Client: The target is a DUF4410 domain-containing protein from a Myxococcales bacterium.

Target sequence: MLRGLRLLGVVAVLAAASAPTAPAHAKPSAEELSSRRGRPTVKLDRLDFPTDVAGARYFKKRLRRMLEKHVRRVEWGAGRNNTIEYRFAVTTLKLEKHDDVLRVSCTAVGRLPGGKSAKSHISFGGDPRKRNHVVEHVLEIVSRGVITRLAELERVRRGDLDKSRVRAPRNNED

Starting minibinder: MEIKTLEEFDELADKLFDNEDNIKILKAFVEDRVDEDGKPYIYAEIRAIDSDGFKYLLTFEFSDVD

This is the structural model for those sequences.
Amino acid sequence: MLRGLRLLGVVAVLAAASAPTAPAHAKPSAEELSSRRGRPTVKLDRLDFPTDVAGARYFKKRLRRMLEKHVRRVEWGAGRNNTIEYRFAVTTLKLEKHDDVLRVSCTAVGRLPGGKSAKSHISFGGDPRKRNHVVEHVLEIVSRGVITRLAELERVRRGDLDKSRVRAPRNNED
Amino acid sequence: MEIKTLEEFDELADKLFDNEDNIKILKAFVEDRVDEDGKPYIYAEIRAIDSDGFKYLLTFEFSDVD
């Protein structure tokens, strides 16, 4: 629960932000008007996943669900009748067991239609007894990071977030 | 040791993949870095050990690319 809250820049910007439409009076602020105009439709255009990993089909299916979840939990900007199609690729997923240590590395890239993209890489070394659990957490982390950043980039493109307040790659500055 | 966000590196990577009270964090940090082409990225690292003495390393790198 807590990690979703901290990864949504809109929530942090909006304070108490799970209630964007809590108007006290007839004319809400610009933020509240933005909430009332609805949200863009966000669609996964393409998902690429390595085929040479045992269980690839299972992990790709899990990843698709993670992406759907992350997309719903972040702010993409305002405007009904707008569609954002993004692409996501796991370009590398390597699993090795050496000296009774499981090593997992994963690189993922997300892309917006306008050419903006975000890349994350994660590396794990640890107990080999939980292979699938480790891979699922690795995928969760890379996908969350990428989707959060794509949403920030899209808000900047739409003029819904000041470019000077977007830190590469993650947080607004104080 | 200290964090510096990525929401305290996703709460010490879900207290190292849900092994929670059996996990002791030895070192954890997040820092801004610049790659060889001058592009900024974030680096994050967790080192941990469990109650059986097994050591863990989790690293995370994140950047924009064109």

Consultant: All the structures and binding outcomes we discuss are computed by a model, and none is measured.

Client: The first candidate swaps a binder loop residue, Asp18Asn. What happens?

Consultant: Predicted binding is essentially unchanged. Both side chains hydrogen-bond to the target's His137, so that contact does not seem to need a negative charge. The starting design remains the template, the best design so far, on which each swap is made.

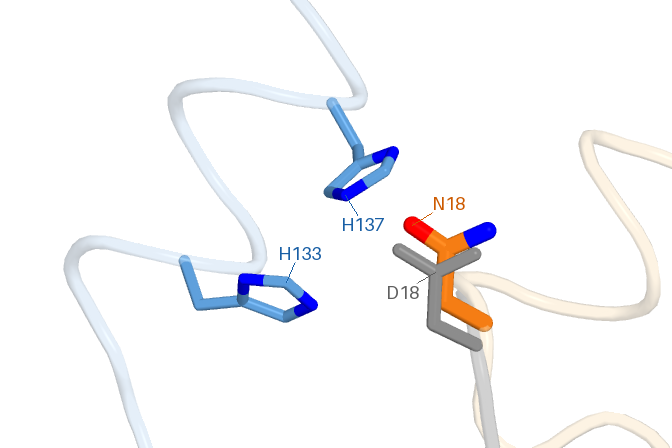
Asp18Asn beside target His133 and His137, with the old side chain gray, the new one orange and target residues blue. Each close-up shows one of several predicted models, with close polar atoms joined by dashes; the description keeps to bonds found in a majority of the models.

Client: What about Tyr56Trp, on the binder's third strand?

Consultant: It is far inferior by the score. Tyr56 rests against the target's Phe124, Gly126 and Asp127, whereas the tryptophan version cannot be placed reliably on the target. The larger ring may not fit, though that is only an inference. Tyrosine stays.

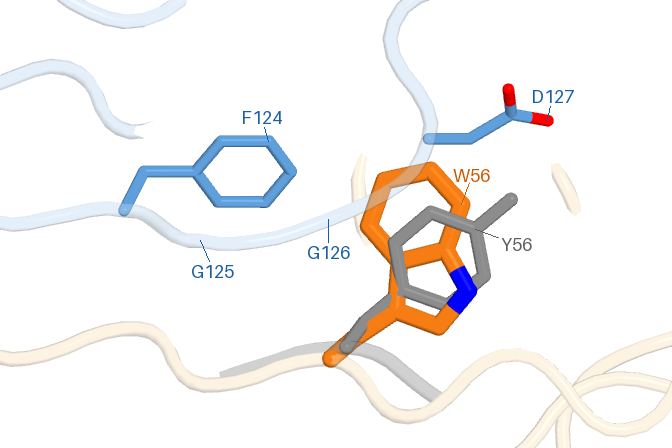
Tyr56Trp with target Phe124, Gly125, Gly126 and Asp127.

Client: And Phe60Ala, further along that strand?

Consultant: This swap is predicted to improve binding, and the candidate becomes the template. Phe60 lies against target Ser120 and Ile141, while alanine only grazes His121 and Ile122. Elsewhere, binder Pro40 and Ile42 gain packing on target Pro169 and Arg167, respectively, and binder Glu61 adds a backbone hydrogen bond to Ser120. The binder's Leu58 and Phe62 give up some packing. Removing the ring may let this design settle differently against the target.

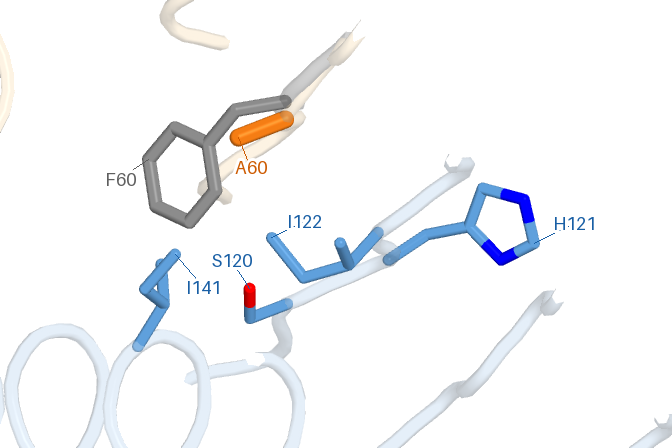
Phe60Ala with target Ser120, His121, Ile122 and Ile141.

Client: What does Ala60Ile do at the same position?

Consultant: It scores about level with the template, so alanine stays. Isoleucine brushes target Ser120 and Ile141 as well as His121 and Ile122. Binder Leu58 and Phe62 gain packing, but the hydrogen bonds from binder Asp18 to target His137 and from binder Glu61 to target Ser120 disappear. The gains and losses may cancel.

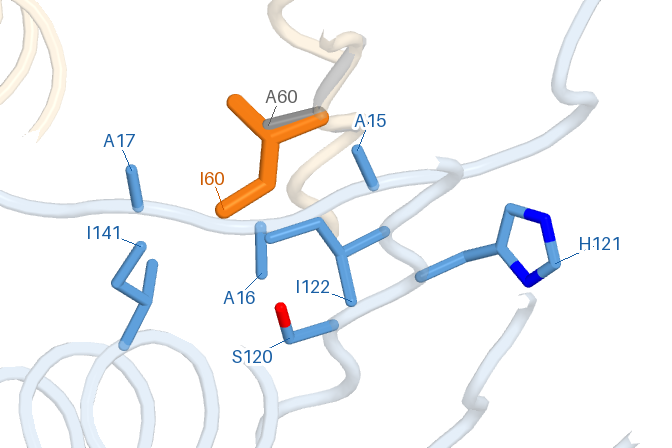
Ala60Ile, with the old binder overlaid on the new pose, near target residues including Ser120, His121, Ile122 and Ile141.

Client: How does the neighboring swap Glu61Ala fare?

Consultant: It is predicted to impair binding and is not kept. Either residue pairs its backbone with target His121 and makes a backbone hydrogen bond to Ser120, and binder Val65 even gains a hydrogen bond to target Ser117. The contacts do not explain the decline.

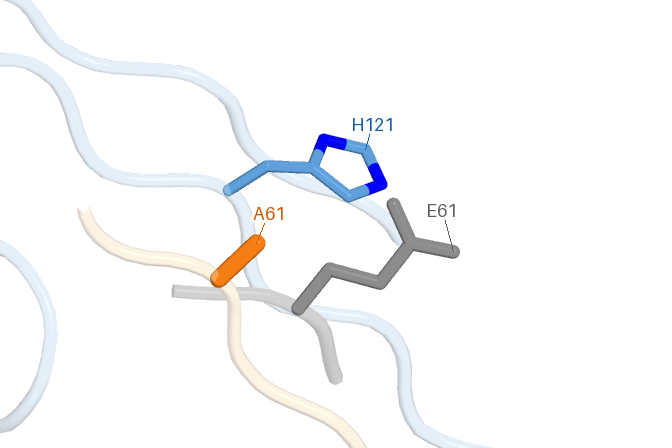
Glu61Ala beside target His121.

Client: What happens with Phe17Leu, in a binder loop?

Consultant: The candidate is far inferior by the score, so Phe17 stays. Its ring sits against target Phe124, His137 and Ile141. Leucine retains Phe124, His137 and the backbone hydrogen bond to His133, but no longer reaches Ile141. The binder also shifts, and its Asp52 loses a salt bridge to target Arg129. A broad aromatic face probably fills this space between the target's strand and helix better than a smaller, branched side chain.

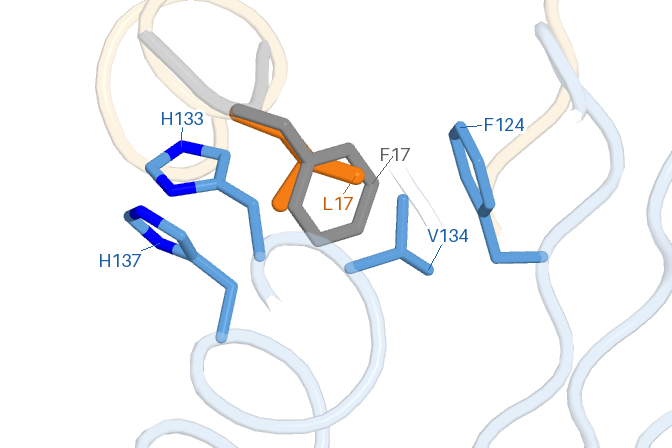
Phe17Leu, with the old binder overlaid on the new pose, beside target Phe124, His133, Val134 and His137.

Client: And Lys55Ile, on the third strand?

Consultant: By the score it is inferior, and lysine is retained. Both residues make only glancing contact with target Gly125 and Gly126, so the interface offers no clear reason. A hydrophobic side chain may be unhelpful where it has so little target surface to cover.

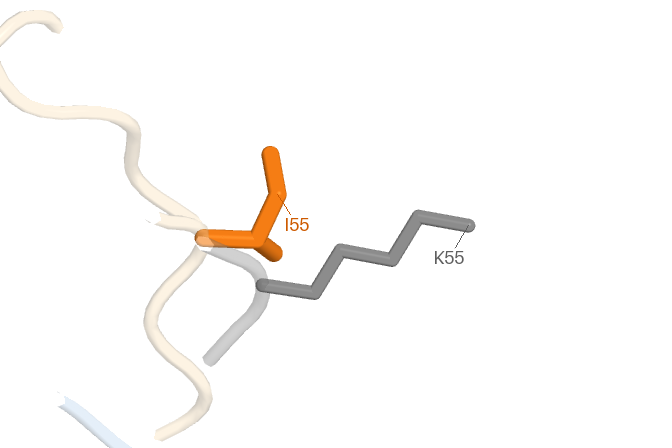
Lys55Ile, with no target residue near enough to be drawn.

Client: What is the outcome for Leu58Pro?

Consultant: It is predicted to impair binding severely and is dropped. Leu58 leans on target Phe124, between binder Leu57 and Thr59, whose backbones pair with target Gly125 and Ser123. With proline, no trustworthy arrangement of the complex emerges. Proline lacks a backbone amide hydrogen and restricts the chain's angles, so it plausibly distorts this paired stretch.

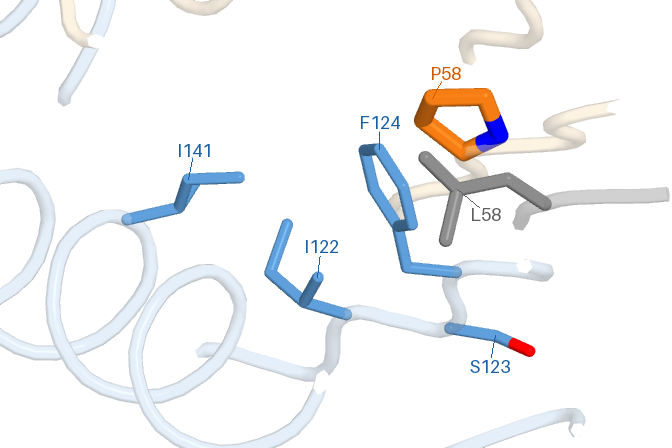
Leu58Pro with target Ile122, Ser123, Phe124 and Ile141.

Client: How about Asp50Tyr, on the binder's second strand?

Consultant: That is far inferior by the score, and Asp50 stays. The aspartate sits near the target's Asp127, a pairing of like charges that would normally repel. Yet with tyrosine the binder has no dependable placement. The ring may be too bulky, or aspartate may support the binder's local structure; this swap cannot separate size from charge.

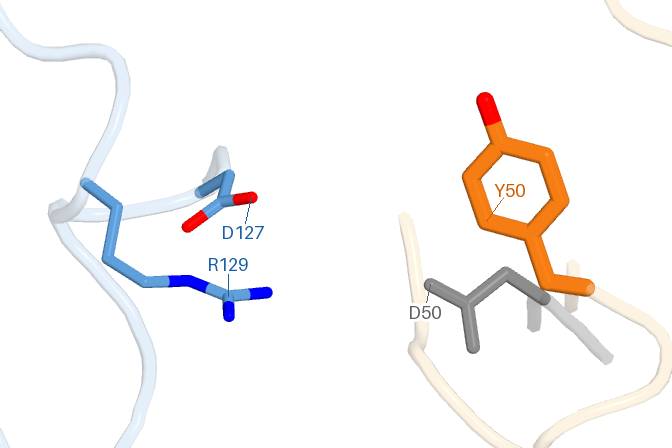
Asp50Tyr near target Asp127 and Arg129.

Client: Back at position 56, what does Tyr56Pro do?

Consultant: The prediction is impaired binding, so the template stands. Proline keeps the contact with target Phe124 but loses Gly126 and Asp127. Binder Leu16 picks up packing on Phe124, while binder Phe17 loses its backbone hydrogen bond to target His133 and binder Asp52 its salt bridge to target Arg129. The penalty is milder than for proline at 58, perhaps because 56 lies just outside the paired stretch.

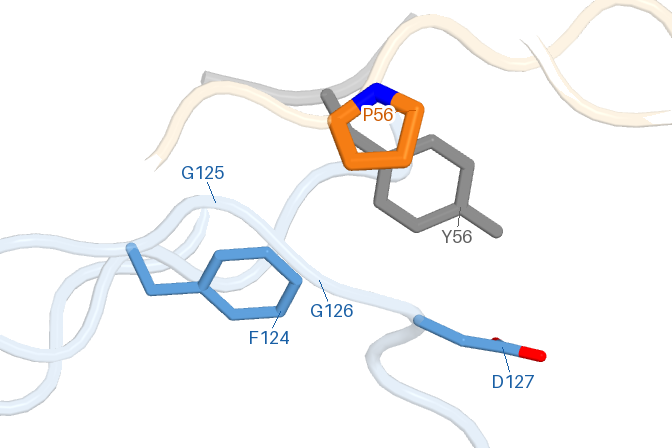
Tyr56Pro with target Phe124, Gly125, Gly126 and Asp127.

Client: And Phe54Arg, on the same strand?

Consultant: This candidate is superior by the score and becomes the template. Phenylalanine simply rests against target Asp127. Arginine keeps that packing and forms salt bridges with target Asp100 and Asp127, although binder Asp52 loses its bridge to target Arg129. A side chain with a polar tip seems to suit this acidic patch better than a purely hydrophobic ring.

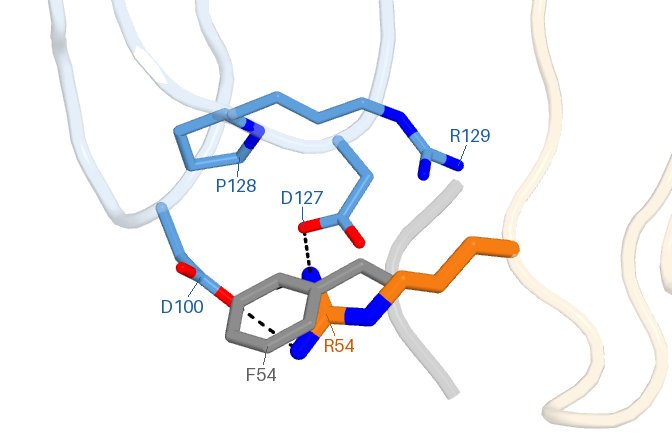
Phe54Arg with target Asp100, Asp127, Pro128 and Arg129.

Client: What about reversing a charge with Glu61Arg?

Consultant: Predicted binding hardly changes, and glutamate stays. The binder shifts and loses the backbone hydrogen bond to target Ser120, but the backbone pairing with His121 persists. A negative charge is apparently not required here, so losing it is unlikely to explain the alanine result by itself.

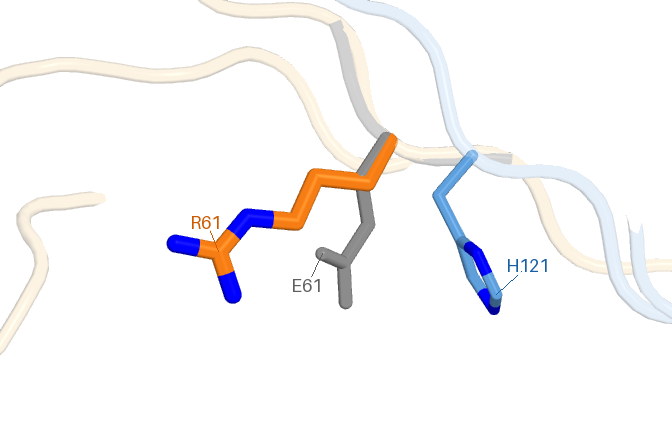
Glu61Arg beside target His121.

Client: One residue along, how does Phe62Leu fare?

Consultant: It is predicted to improve binding and is carried forward in the template. Phenylalanine contacts target Ser120 and Gly145, while leucine contacts Ser120 and Arg149. In addition, binder Lys4 gains a backbone hydrogen bond to target Arg167, and binder Asp64 settles against target Leu153. The smaller hydrophobic side chain may fit more easily between the target's strand and helix.

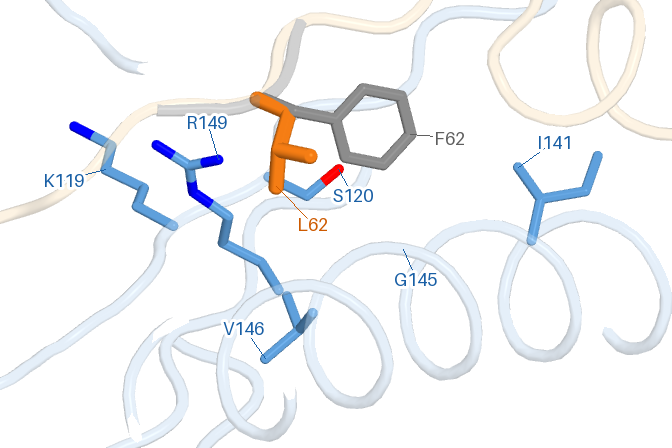
Phe62Leu with target Lys119, Ser120, Ile141, Gly145, Val146 and Arg149.

Client: What if Ala60Phe now restores the original ring?

Consultant: The score is about the same, so alanine remains. In place of alanine's light contacts, the ring meets target Ile141, and binder Leu58 regains target Ile122. Alanine's earlier advantage therefore seems to depend on its surroundings. Phenylalanines at both 60 and 62 may crowd each other, although position 54 also differs between the two comparisons.

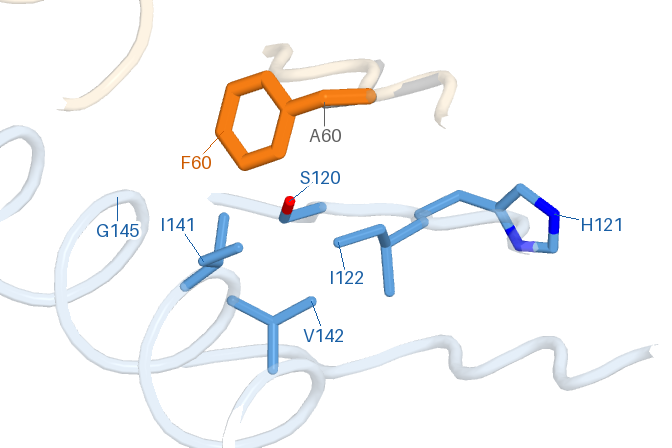
Ala60Phe with target Ser120, His121, Ile122, Ile141, Val142 and Gly145.

Client: And Glu61Thr?

Consultant: It makes no appreciable difference to predicted binding and is not adopted. Threonine preserves the backbone bonds to target Ser120 and His121 and adds a side-chain hydrogen bond to the His121 backbone. Threonine generally suits strands, but a new hydrogen bond can merely replace one with water.

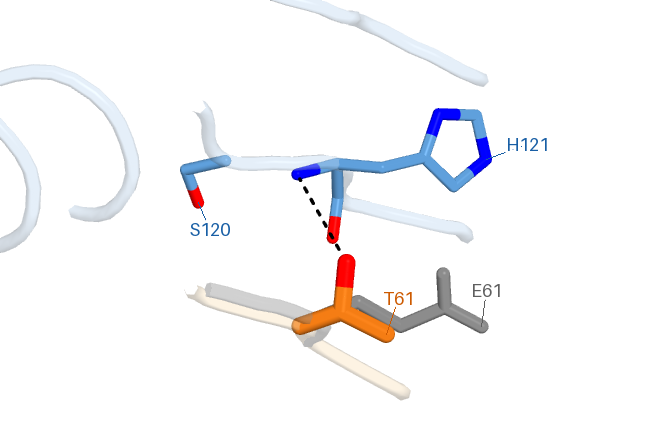
Glu61Thr beside target Ser120 and His121.

Client: What does Arg54Tyr do?

Consultant: The candidate roughly ties with the template by the score, and arginine stays. In this template, Arg54 forms a salt bridge with target Asp100 and hydrogen-bonds to its backbone. Tyrosine gives up both but still lies against Asp127, and the bridge from binder Asp52 to target Arg129 returns. That may compensate, so positive charge does not appear essential at 54.

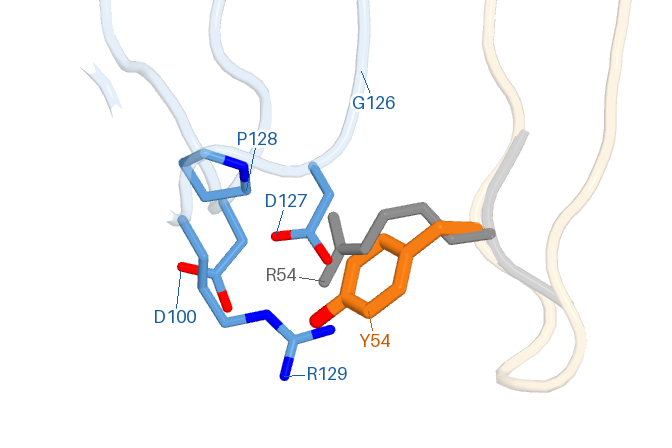
Arg54Tyr with target Asp100, Gly126, Asp127, Pro128 and Arg129.

Client: How about Tyr56Gln?

Consultant: Binding is predicted to stay much the same, and the template keeps tyrosine. Glutamine loses target Phe124, holds on to Gly126 and Asp127, and adds a hydrogen bond to Arg129. An aromatic ring thus seems optional. Taken with tryptophan and proline, this suggests the position needs to reach the target's Gly126 and Asp127 without excess bulk.

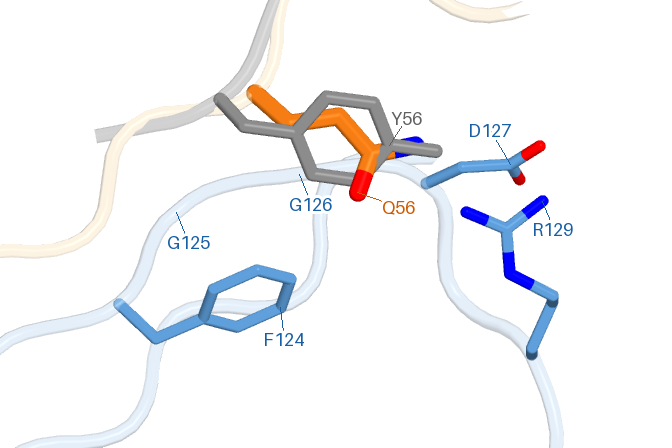
Tyr56Gln with target Phe124, Gly125, Gly126, Asp127 and Arg129.

Client: What happens with Asp10Met, in a binder loop?

Consultant: The swap is neutral by the score and is not kept. Aspartate lies against target Arg144 and forms a salt bridge with it. Methionine loses the bridge but touches both Arg144 and Ile141 as the binder shifts. Hydrophobic contact may make up for the lost charge pair.

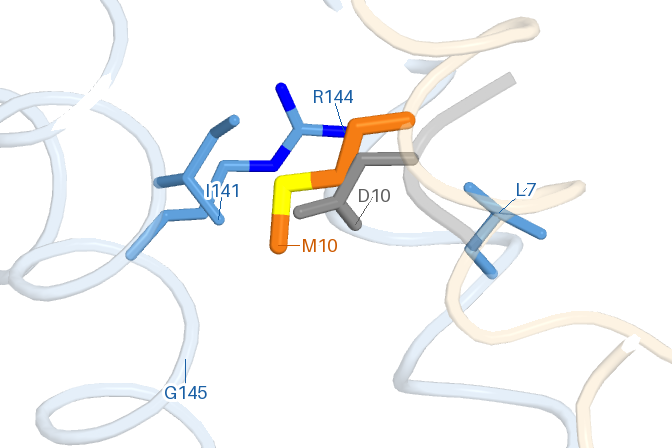
Asp10Met with target Leu7, Ile141, Arg144 and Gly145.

Client: And Val65Gln, near the binder's C-terminus?

Consultant: Predicted binding is comparable, so valine stays. Both residues pair their backbone with target Ser117 and rest against Ser117 and Lys119. The glutamine version adds another backbone hydrogen bond to Ser117 without evident benefit. The backbone may matter more here than the side chain.

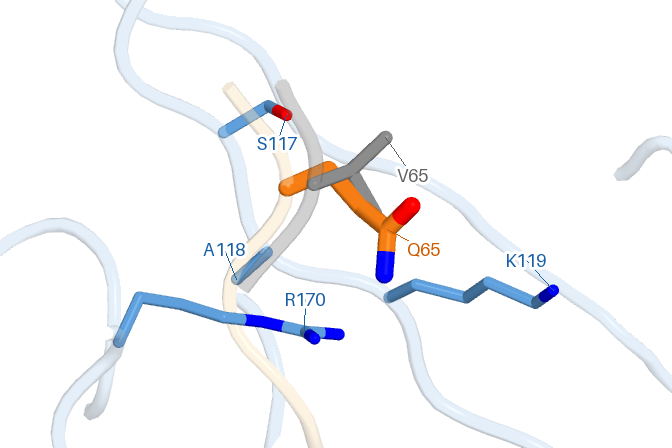
Val65Gln with target Ser117, Ala118, Lys119 and Arg170.

Client: Which design is best overall?

Consultant: The template carrying Phe54Arg, Phe60Ala and Phe62Leu. It is far superior to the starting design by the score, and its interface is predicted with confidence.

Final sequence: MEIKTLEEFDELADKLFDNEDNIKILKAFVEDRVDEDGKPYIYAEIRAIDSDGRKYLLTAELSDVD

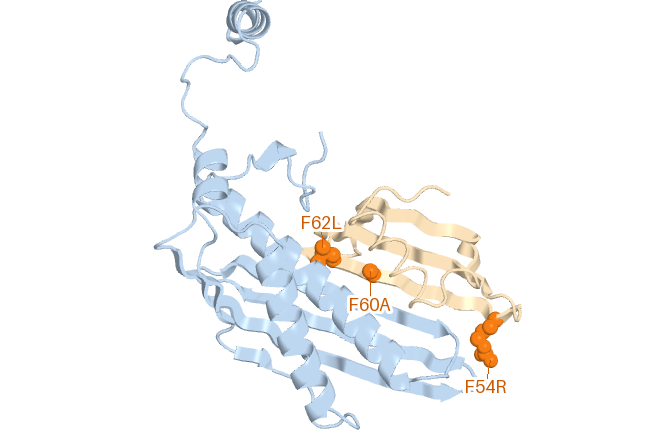
The whole final complex, with the target pale blue, the binder pale orange and the side chains that differ from the start as orange spheres.

Client: So what does this target want from a binder?

Consultant: The predictions favor a binder strand laid along the target's own, with the backbones of binder residues 57, 59, 61, 63 and 65 pairing with target Gly125, Ser123, His121, Lys119 and Ser117. Beside that pairing, they favor an aromatic Phe17 on the binder against target Phe124 and His137, with binder Leu58 also on Phe124. Leucine is preferred to phenylalanine at binder position 62. Alanine suffices at 60, where larger hydrophobic residues can be tolerated, depending on context.

Near the target's Asp100 and Asp127, the predictions favor binder side chains with polar tips: arginine or tyrosine at 54, and tyrosine or glutamine at 56. Binder Asp10, Asp32 and Asp64 form modelled salt bridges with target Arg144, Arg167 and Arg149, though methionine does as well at 10 and the other two are untested. Binder position 61 accepts glutamate, arginine or threonine, 18 accepts asparagine, and 65 accepts glutamine.

The predictions argue against proline in the binder's third strand, tryptophan at 56, tyrosine at 50 and leucine at 17. They also disfavor isoleucine at 55 and alanine at 61, for reasons the contacts do not reveal.